# Mutating a nanobody against a DUF1858 domain-containing protein

Target, a DUF1858 domain-containing protein from Hydrogenothermaceae (possibly one domain of it): MKKITLQTTIENVLNAYPEAIKFFESKGMYCSTCKGKKHETILYSAVYYGHNPEKFLEELKEFIKKQKSPLKKVK

Starting nanobody, numbered sequentially along the chain: EVQLVESGGGQVETGGSLRLSCQASGSTSDILLIAWFRQRPGKEREFVATIFLDNDALTYGSSVKGRFTISRDNAKSTVYLQMNSLKPEDTAVYYCYAYAPSGVSWGQGTQVTVSS

Co-folded model of the target and the binder:
């Protein structure tokens, strides 16, 4: 997984992990609107939408990991 | 362009207090958020605290909540970090951070050392 920090922009996350748009939408963030604010960092966006930035970042990372991992669980 | 200068770092004993200052200059009118980050020895920079400048909303990192307080003085374009009940694990370089639509700015950092 590419390194994602509180200084990473929303645009850079979406460029690397397009699936993250569903995570952002689940947090009340409409990412079609987010692309008009392409320089917004995870820190600023989390605070703007009323989320704790540390928890927000960890949840984002876990969401991205789940999207990659399940394909290897063929039963 | 925004310039940020931290001050107030130094050495203090466990349980002690320090107050850091971050003075902003330049194009400061479009700053939306000021934050403190820190970099502990051998670690990545981590979030400490932030203040949202239009409504003074505050958020703290879990390791400092209840011990650190972020505040500001609009007349001096200065943001403070009051650090109480300091622990050795608070030893780090503390960085001021400003977010504006034009981009982010970082200060040079100030060293805080908490001795046992």

All structures and binding effects described here are computed, and none has been measured.

## T59R+Y97F

In the starting design, the first incumbent, Thr59 in CDR2 rests against target Asn52 and Pro53, and Tyr97 in CDR3 meets target Leu43. T59R+Y97F may render the binder less potent at binding the target.

The candidate has no reliable placement on the target, so its contacts cannot show whether the added charge or the missing hydroxyl matters. The incumbent stays.

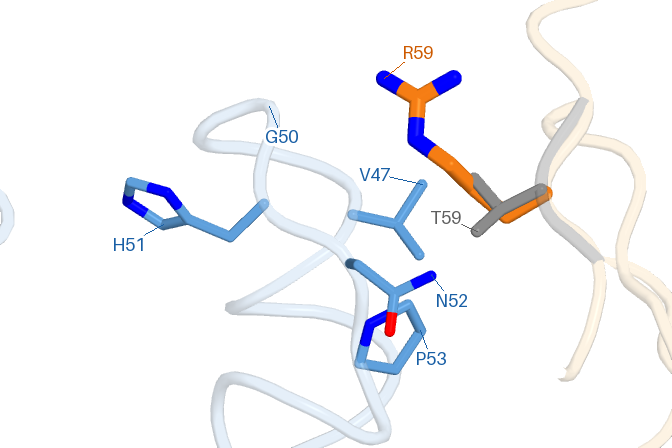
T59R laid onto the earlier pose near target Val47, Asn52 and Pro53, with the old side chain gray, the new one orange and target residues blue. These views use one predicted model apiece and draw its polar contacts as dashes; some don't hold up in repeat predictions, and the text doesn't count them.

## A57V

Binder Ala57, in CDR2, has no lasting contact with the target. What A57V is predicted to do is leave binding about as it was.

Val57 makes no steady contact either, which probably explains the tolerance, although binder Tyr99 loses touch with target Thr41. The mutation is not kept.

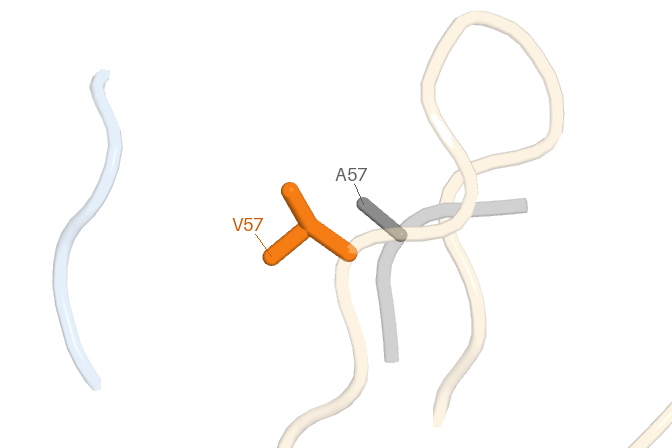
A57V, with no target residue close enough to be drawn.

## T59L

This candidate changes only binder Thr59, the neighbor of target Asn52 and Pro53. Per the model, binding after T59L moves downward relative to the incumbent.

No dependable complex emerges. Extra hydrophobic bulk alone is apparently not what this partly polar patch needs, and Thr59 stays.

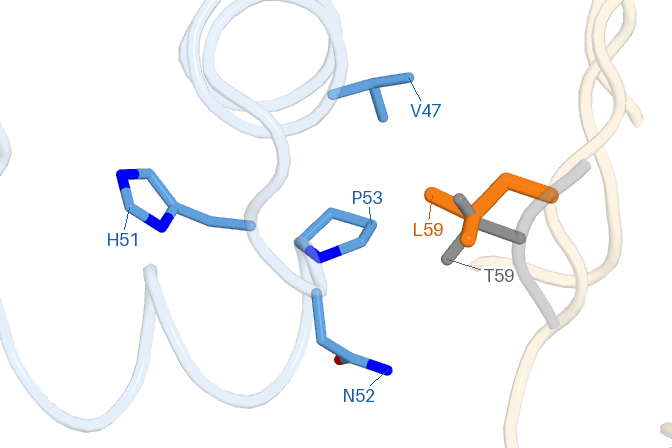
T59L beside target Val47, His51, Asn52 and Pro53.

## V104L

Binder Val104, in CDR3, only grazes target Thr41, and leucine is one carbon longer. The V104L variant is predicted to bind worse than the incumbent.

Its position on the target is uncertain, leaving no contacts to explain the loss. The starting design remains the incumbent.

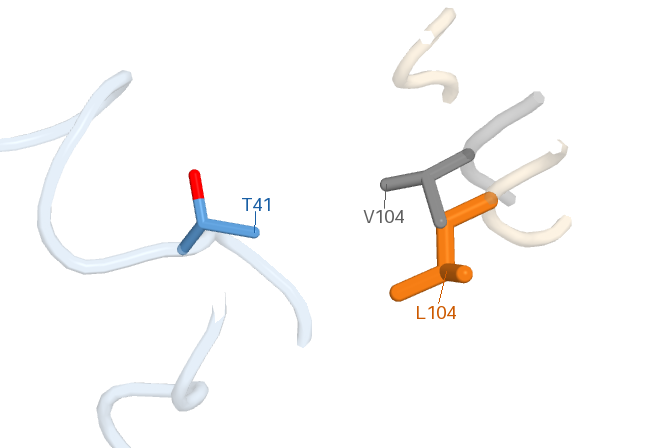
V104L beside target Thr41.

## Y99E+G103Q

Both mutations lie in CDR3, where Tyr99 leans on target Glu40, Thr41 and Tyr44, and Gly103 has no stable partner. The predicted change in binding for Y99E+G103Q is an increase.

Glu99 sits against target Thr41 and hydrogen-bonds to its side chain and backbone, while Gln103 makes no steady contact. A carboxylate suits the hydroxyl and amide donors of a loop threonine, which offers a plausible reason, though neither mutation is tested alone. Both enter the new incumbent.

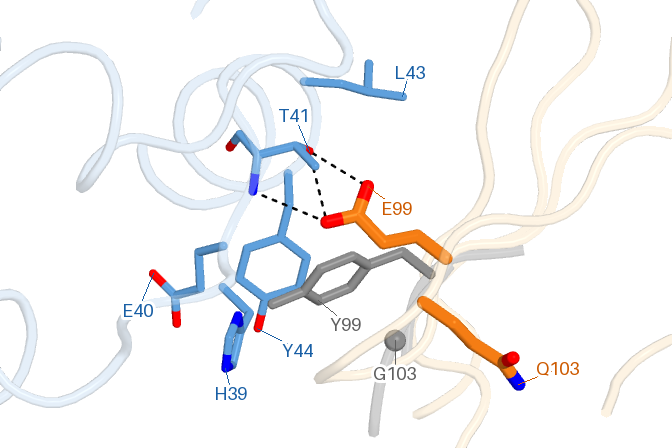
Y99E+G103Q with target His39, Glu40, Thr41, Leu43 and Tyr44.

## V104L on the Y99E+G103Q background

Binder Val104 still only brushes target Thr41, but CDR3 now carries Glu99 and Gln103. Here V104L may make the binder more potent than the incumbent.

Leu104 settles against target Gln7 and Thr41, while binder Glu99 gives up its bond to the Thr41 backbone and keeps the one to the side chain. The same mutation is unfavorable in the starting design, so its effect depends on its neighbors; perhaps removing the bulky Tyr99 makes room. Leu104 is carried forward.

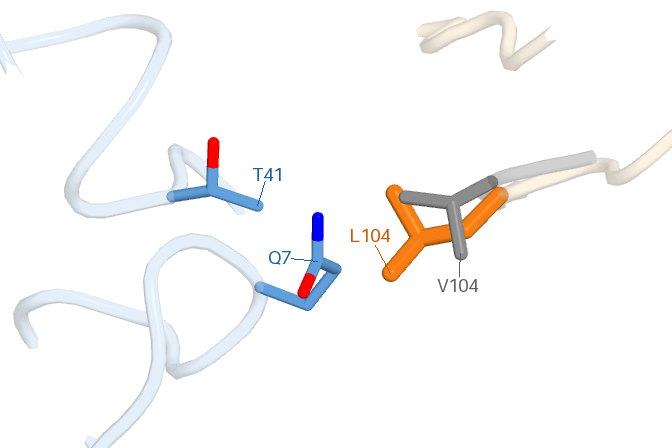
V104L with target Gln7 and Thr41.

## L32V+E99M

Leu32 in CDR1 touches target Tyr44, and binder Glu99 hydrogen-bonds to target Thr41. What L32V+E99M does, in the prediction, is sharply reduce binding.

The candidate cannot be placed with confidence. Methionine is a poor substitute for a hydrogen-bonding carboxylate, and valine may be too short to reach Tyr44, so either could contribute. Neither is kept.

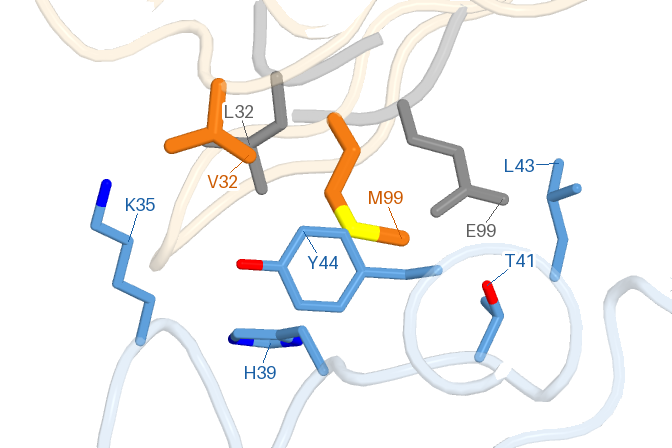
L32V+E99M near target His39, Thr41, Leu43 and Tyr44.

## Y97R

In the incumbent, binder Tyr97 lies against target Gln7 and Leu43. Modelled binding after Y97R moves steeply downward.

No trustworthy bound structure results. A likely cause is that a flexible, charged side chain covers the hydrophobic Leu43 less well than an aromatic ring does. Tyr97 stays.

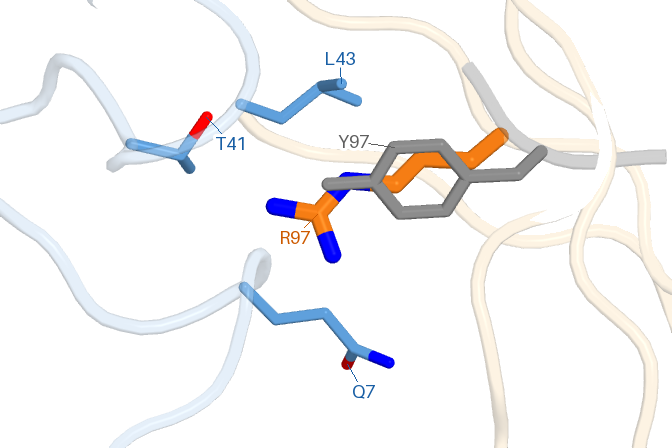
Y97R with target Gln7, Thr41 and Leu43.

## T59Y+S102R

Binder Thr59 now contacts only target Pro53, and Ser102 in CDR3 hardly reaches target His39. The T59Y+S102R variant is predicted to bind far better than the incumbent.

Tyr59 spreads across target Val47, Gly50, His51, Asn52 and Pro53, and Arg102 lies against target His39 and hydrogen-bonds to it. In the framework, Ser62 gains a hydrogen bond to target Glu54, while Phe47 leaves target Leu43. A broad ring probably suits the loop between the target's helices, and arginine has the reach that serine lacks. The gain belongs to the pair, and both join the incumbent.

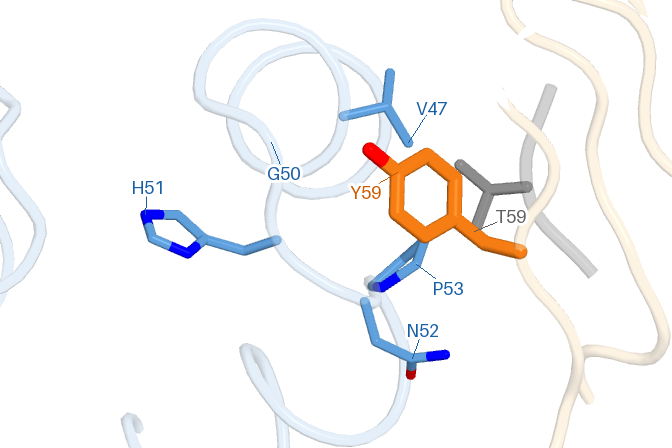
T59Y with target Val47, Gly50, His51, Asn52 and Pro53.

## Y59T+P101R

Binder Tyr59 covers target Val47 and the stretch from Gly50 to Pro53, whereas Pro101 in CDR3 has no steady contact. The computed change in binding for Y59T+P101R is a decrease.

Thr59 reaches only target Asn52 and Pro53, Arg101 finds no partner, and binder Ser62 loses a hydrogen bond to target Glu54. The smaller footprint at 59 is the likely cause, although replacing proline could also loosen CDR3. The incumbent stands.

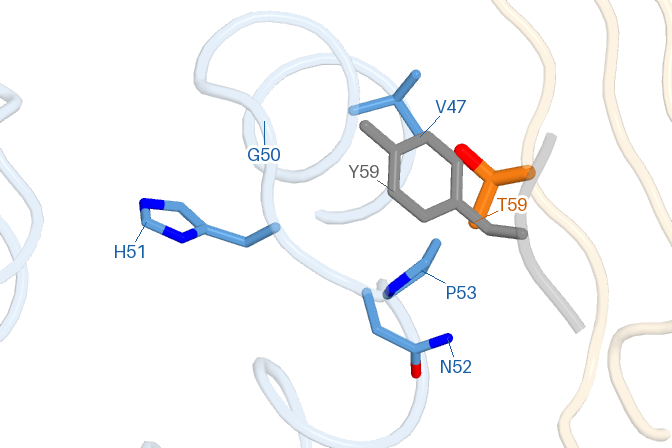
Y59T with target Val47 and Gly50 through Pro53.

## F52V

Phe52 in CDR2 lies on a target helix, against Tyr44, Val47 and Tyr48. F52V may leave the binder far less potent than the incumbent.

Val52 retains target Tyr44 and Val47 but misses Tyr48. Binder Tyr59 also slips off target Gly50 and His51, and framework Glu44 loses its salt bridge to target Lys3. New contacts, including a hydrogen bond from binder Asp54 to target Tyr44, do not compensate. The short side chain seems to let the whole interface shift, and Phe52 stays.

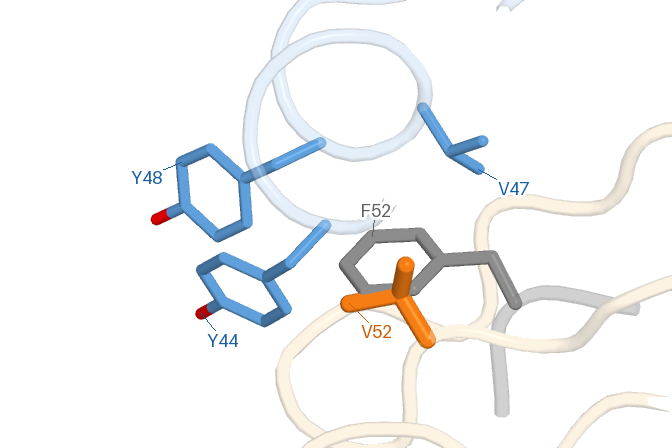
F52V with target Tyr44, Val47 and Tyr48.

## L32W+T50H

Binder Leu32 meets target Tyr44, while Thr50 in CDR2 lightly skims target Leu43, Val47 and Pro53. The expected effect of L32W+T50H is to reduce binding greatly.

The prediction settles on no clear complex. Both replacements are larger and may crowd the target helix, but their effects cannot be separated. Both are dropped.

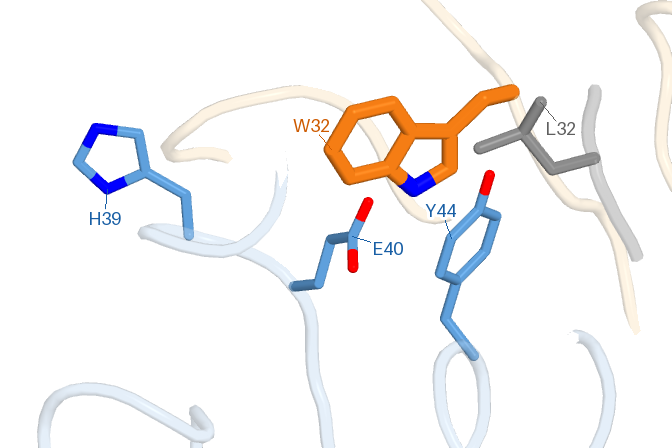
L32W with target His39, Glu40 and Tyr44.

## Y59T+E99Y

This candidate restores starting residues in place of binder Tyr59, which covers target Val47 and Gly50 through Pro53, and binder Glu99, which bonds to target Thr41. The Y59T+E99Y variant is modelled to bind far worse than the incumbent.

No convincing placement is found. Besides removing both side chains, the change again pairs Tyr99 with Leu104 in the binder, as in the first V104L candidate, so crowding may add to the loss. The incumbent is unchanged.

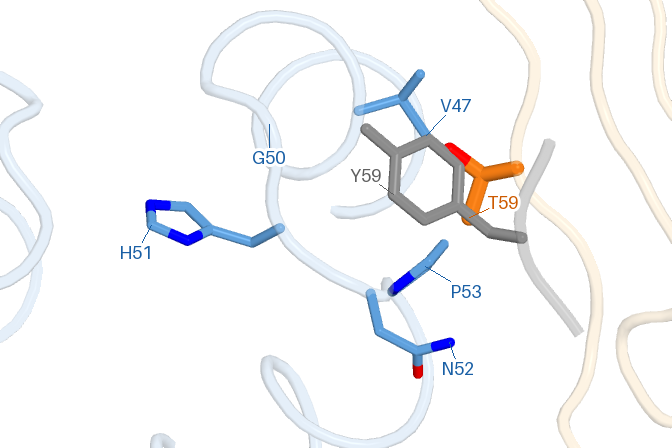
Y59T near target Val47, Gly50, His51, Asn52 and Pro53.

## F52L+Y59T

These mutations remove CDR2 rings on either side of target Val47: Phe52 also touches target Tyr44 and Tyr48, and Tyr59 covers target Gly50 through Pro53. The predicted change in binding for F52L+Y59T is a decrease.

Leu52 keeps the phenylalanine's partners, but Thr59 holds only target Val47 and Pro53. Among other shifts, the binder gains a hydrogen bond to target Tyr44 but loses one to target Glu54, along with the salt bridge to target Lys3. The contacts point toward position 59 without clearing Leu52. Neither mutation is kept.

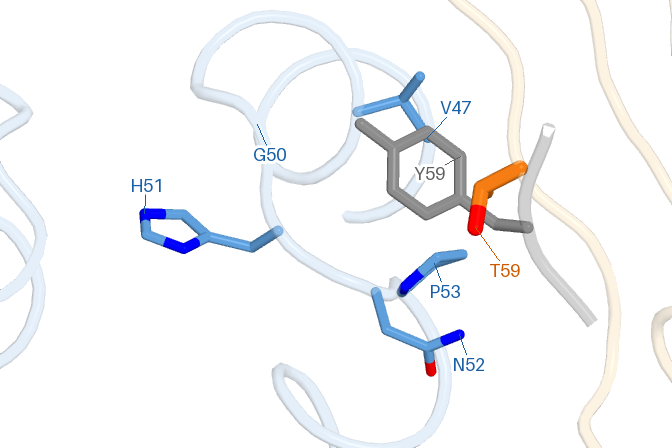
Y59T beside target Val47 and the stretch from Gly50 to Pro53.

## F52R

Binder Phe52, against target Tyr44, Val47 and Tyr48, gives way to a long, charged side chain. F52R may render the binder about as potent as the incumbent.

Arg52 loses target Tyr44 but lies along Val47 and Tyr48 and hydrogen-bonds to their backbone. Those bonds plausibly offset the lost ring, suggesting that reach to Tyr48 matters more than aromaticity. The incumbent keeps Phe52.

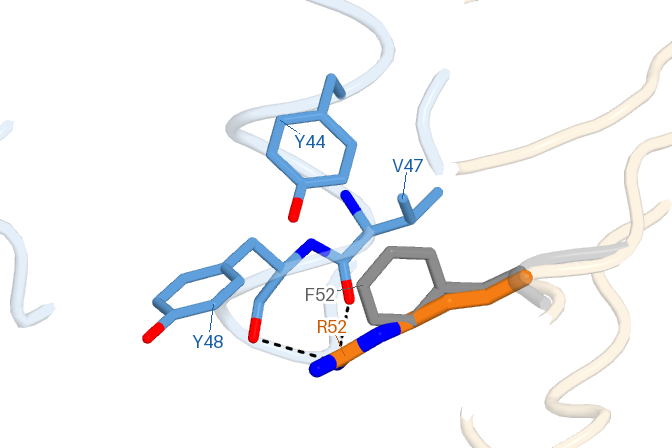
F52R with target Tyr44, Val47 and Tyr48.

## L33F+R102T

Leu33 in CDR1 sits against target Leu43 and Tyr44, and binder Arg102 hydrogen-bonds to target His39. What L33F+R102T does to computed binding is cut it sharply.

Phe33 keeps the same partners, whereas Thr102 loses the hydrogen bond and scarcely reaches His39. Binder Tyr59 lets go of target Gly50, and target Gln7 trades binder Leu104 for framework Phe37. Lost reach at 102 and extra bulk at 33 may both count. The candidate is set aside.

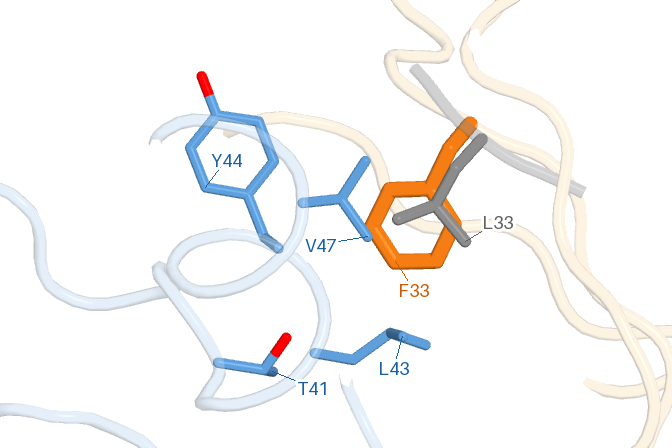
L33F with target Thr41, Leu43, Tyr44 and Val47.

## L33P+Y59K

Binder Leu33 contacts target Leu43 and Tyr44, and binder Tyr59 spans target Val47 and Gly50 through Pro53. Per the model, binding after L33P+Y59K falls far below the incumbent's.

Pro33 retains only target Tyr44, and binder Phe37 also leaves target Leu43, though binder Thr50 now meets it. Lys59 keeps most of the tyrosine's partners and hydrogen-bonds to the backbone of target Gly50. Poorer cover of Leu43, a CDR1 constrained by proline or the missing ring could each explain the drop. The incumbent stays.

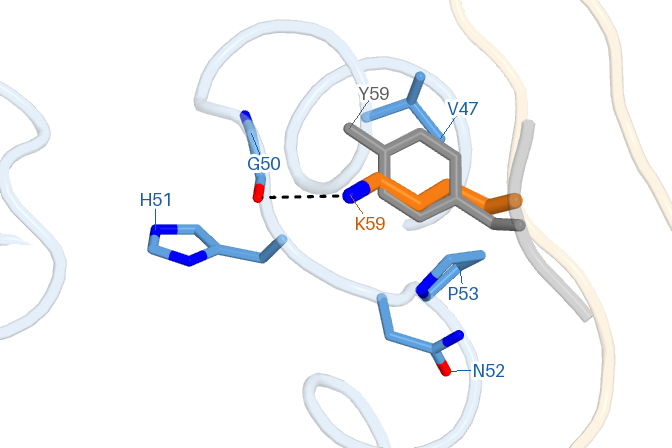
Y59K with target Val47, Gly50, His51, Asn52 and Pro53.

## T59Y+Y99E+S102R+G103Q+V104L

The best design overall carries these mutations. It has a confidently modelled interface and is predicted to bind far better than the start.

Final sequence: EVQLVESGGGQVETGGSLRLSCQASGSTSDILLIAWFRQRPGKEREFVATIFLDNDALYYGSSVKGRFTISRDNAKSTVYLQMNSLKPEDTAVYYCYAEAPRQLSWGQGTQVTVSS

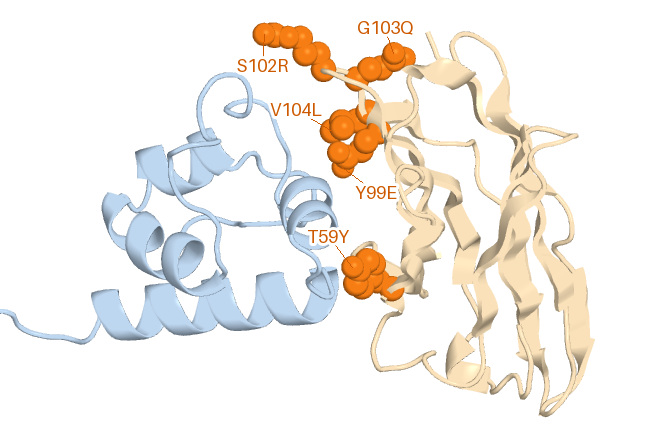
The whole final complex, with the target pale blue, the binder pale orange and the side chains that differ from the start as orange spheres.

## What the target wants from a binder

The predictions favor hydrophobic cover for the target helix bearing Leu43, Tyr44, Val47 and Tyr48, supplied by binder Leu32, Leu33, Phe52 and Tyr97. Position 52 appears to need length, with arginine serving about as well as phenylalanine. The framework contributes too: Phe37 and Phe47 meet target Leu6, Trp106 meets target Gln7, Glu44 pairs with target Lys3, and Tyr60 and Ser62 hydrogen-bond to target Asn52 and Glu54, respectively.

Along the target's loops, the favored binder has a broad tyrosine ring at 59 for target Gly50 through Pro53, an acceptor such as glutamate at 99 for target Thr41, and a long donor such as arginine at 102 for target His39. Each of these preferences is inferred from paired mutations. Leucine at binder position 104 helps only once Y99E+G103Q is present.

The predictions disfavor valine at binder position 52, arginine at 97, leucine or a return to threonine at 59, and Tyr99 together with Leu104. With less certainty, since the mutations come in pairs, they also argue against resizing binder Leu32 or Leu33, enlarging Thr50, shortening Arg102, or placing methionine at 99 or a positive charge at 59.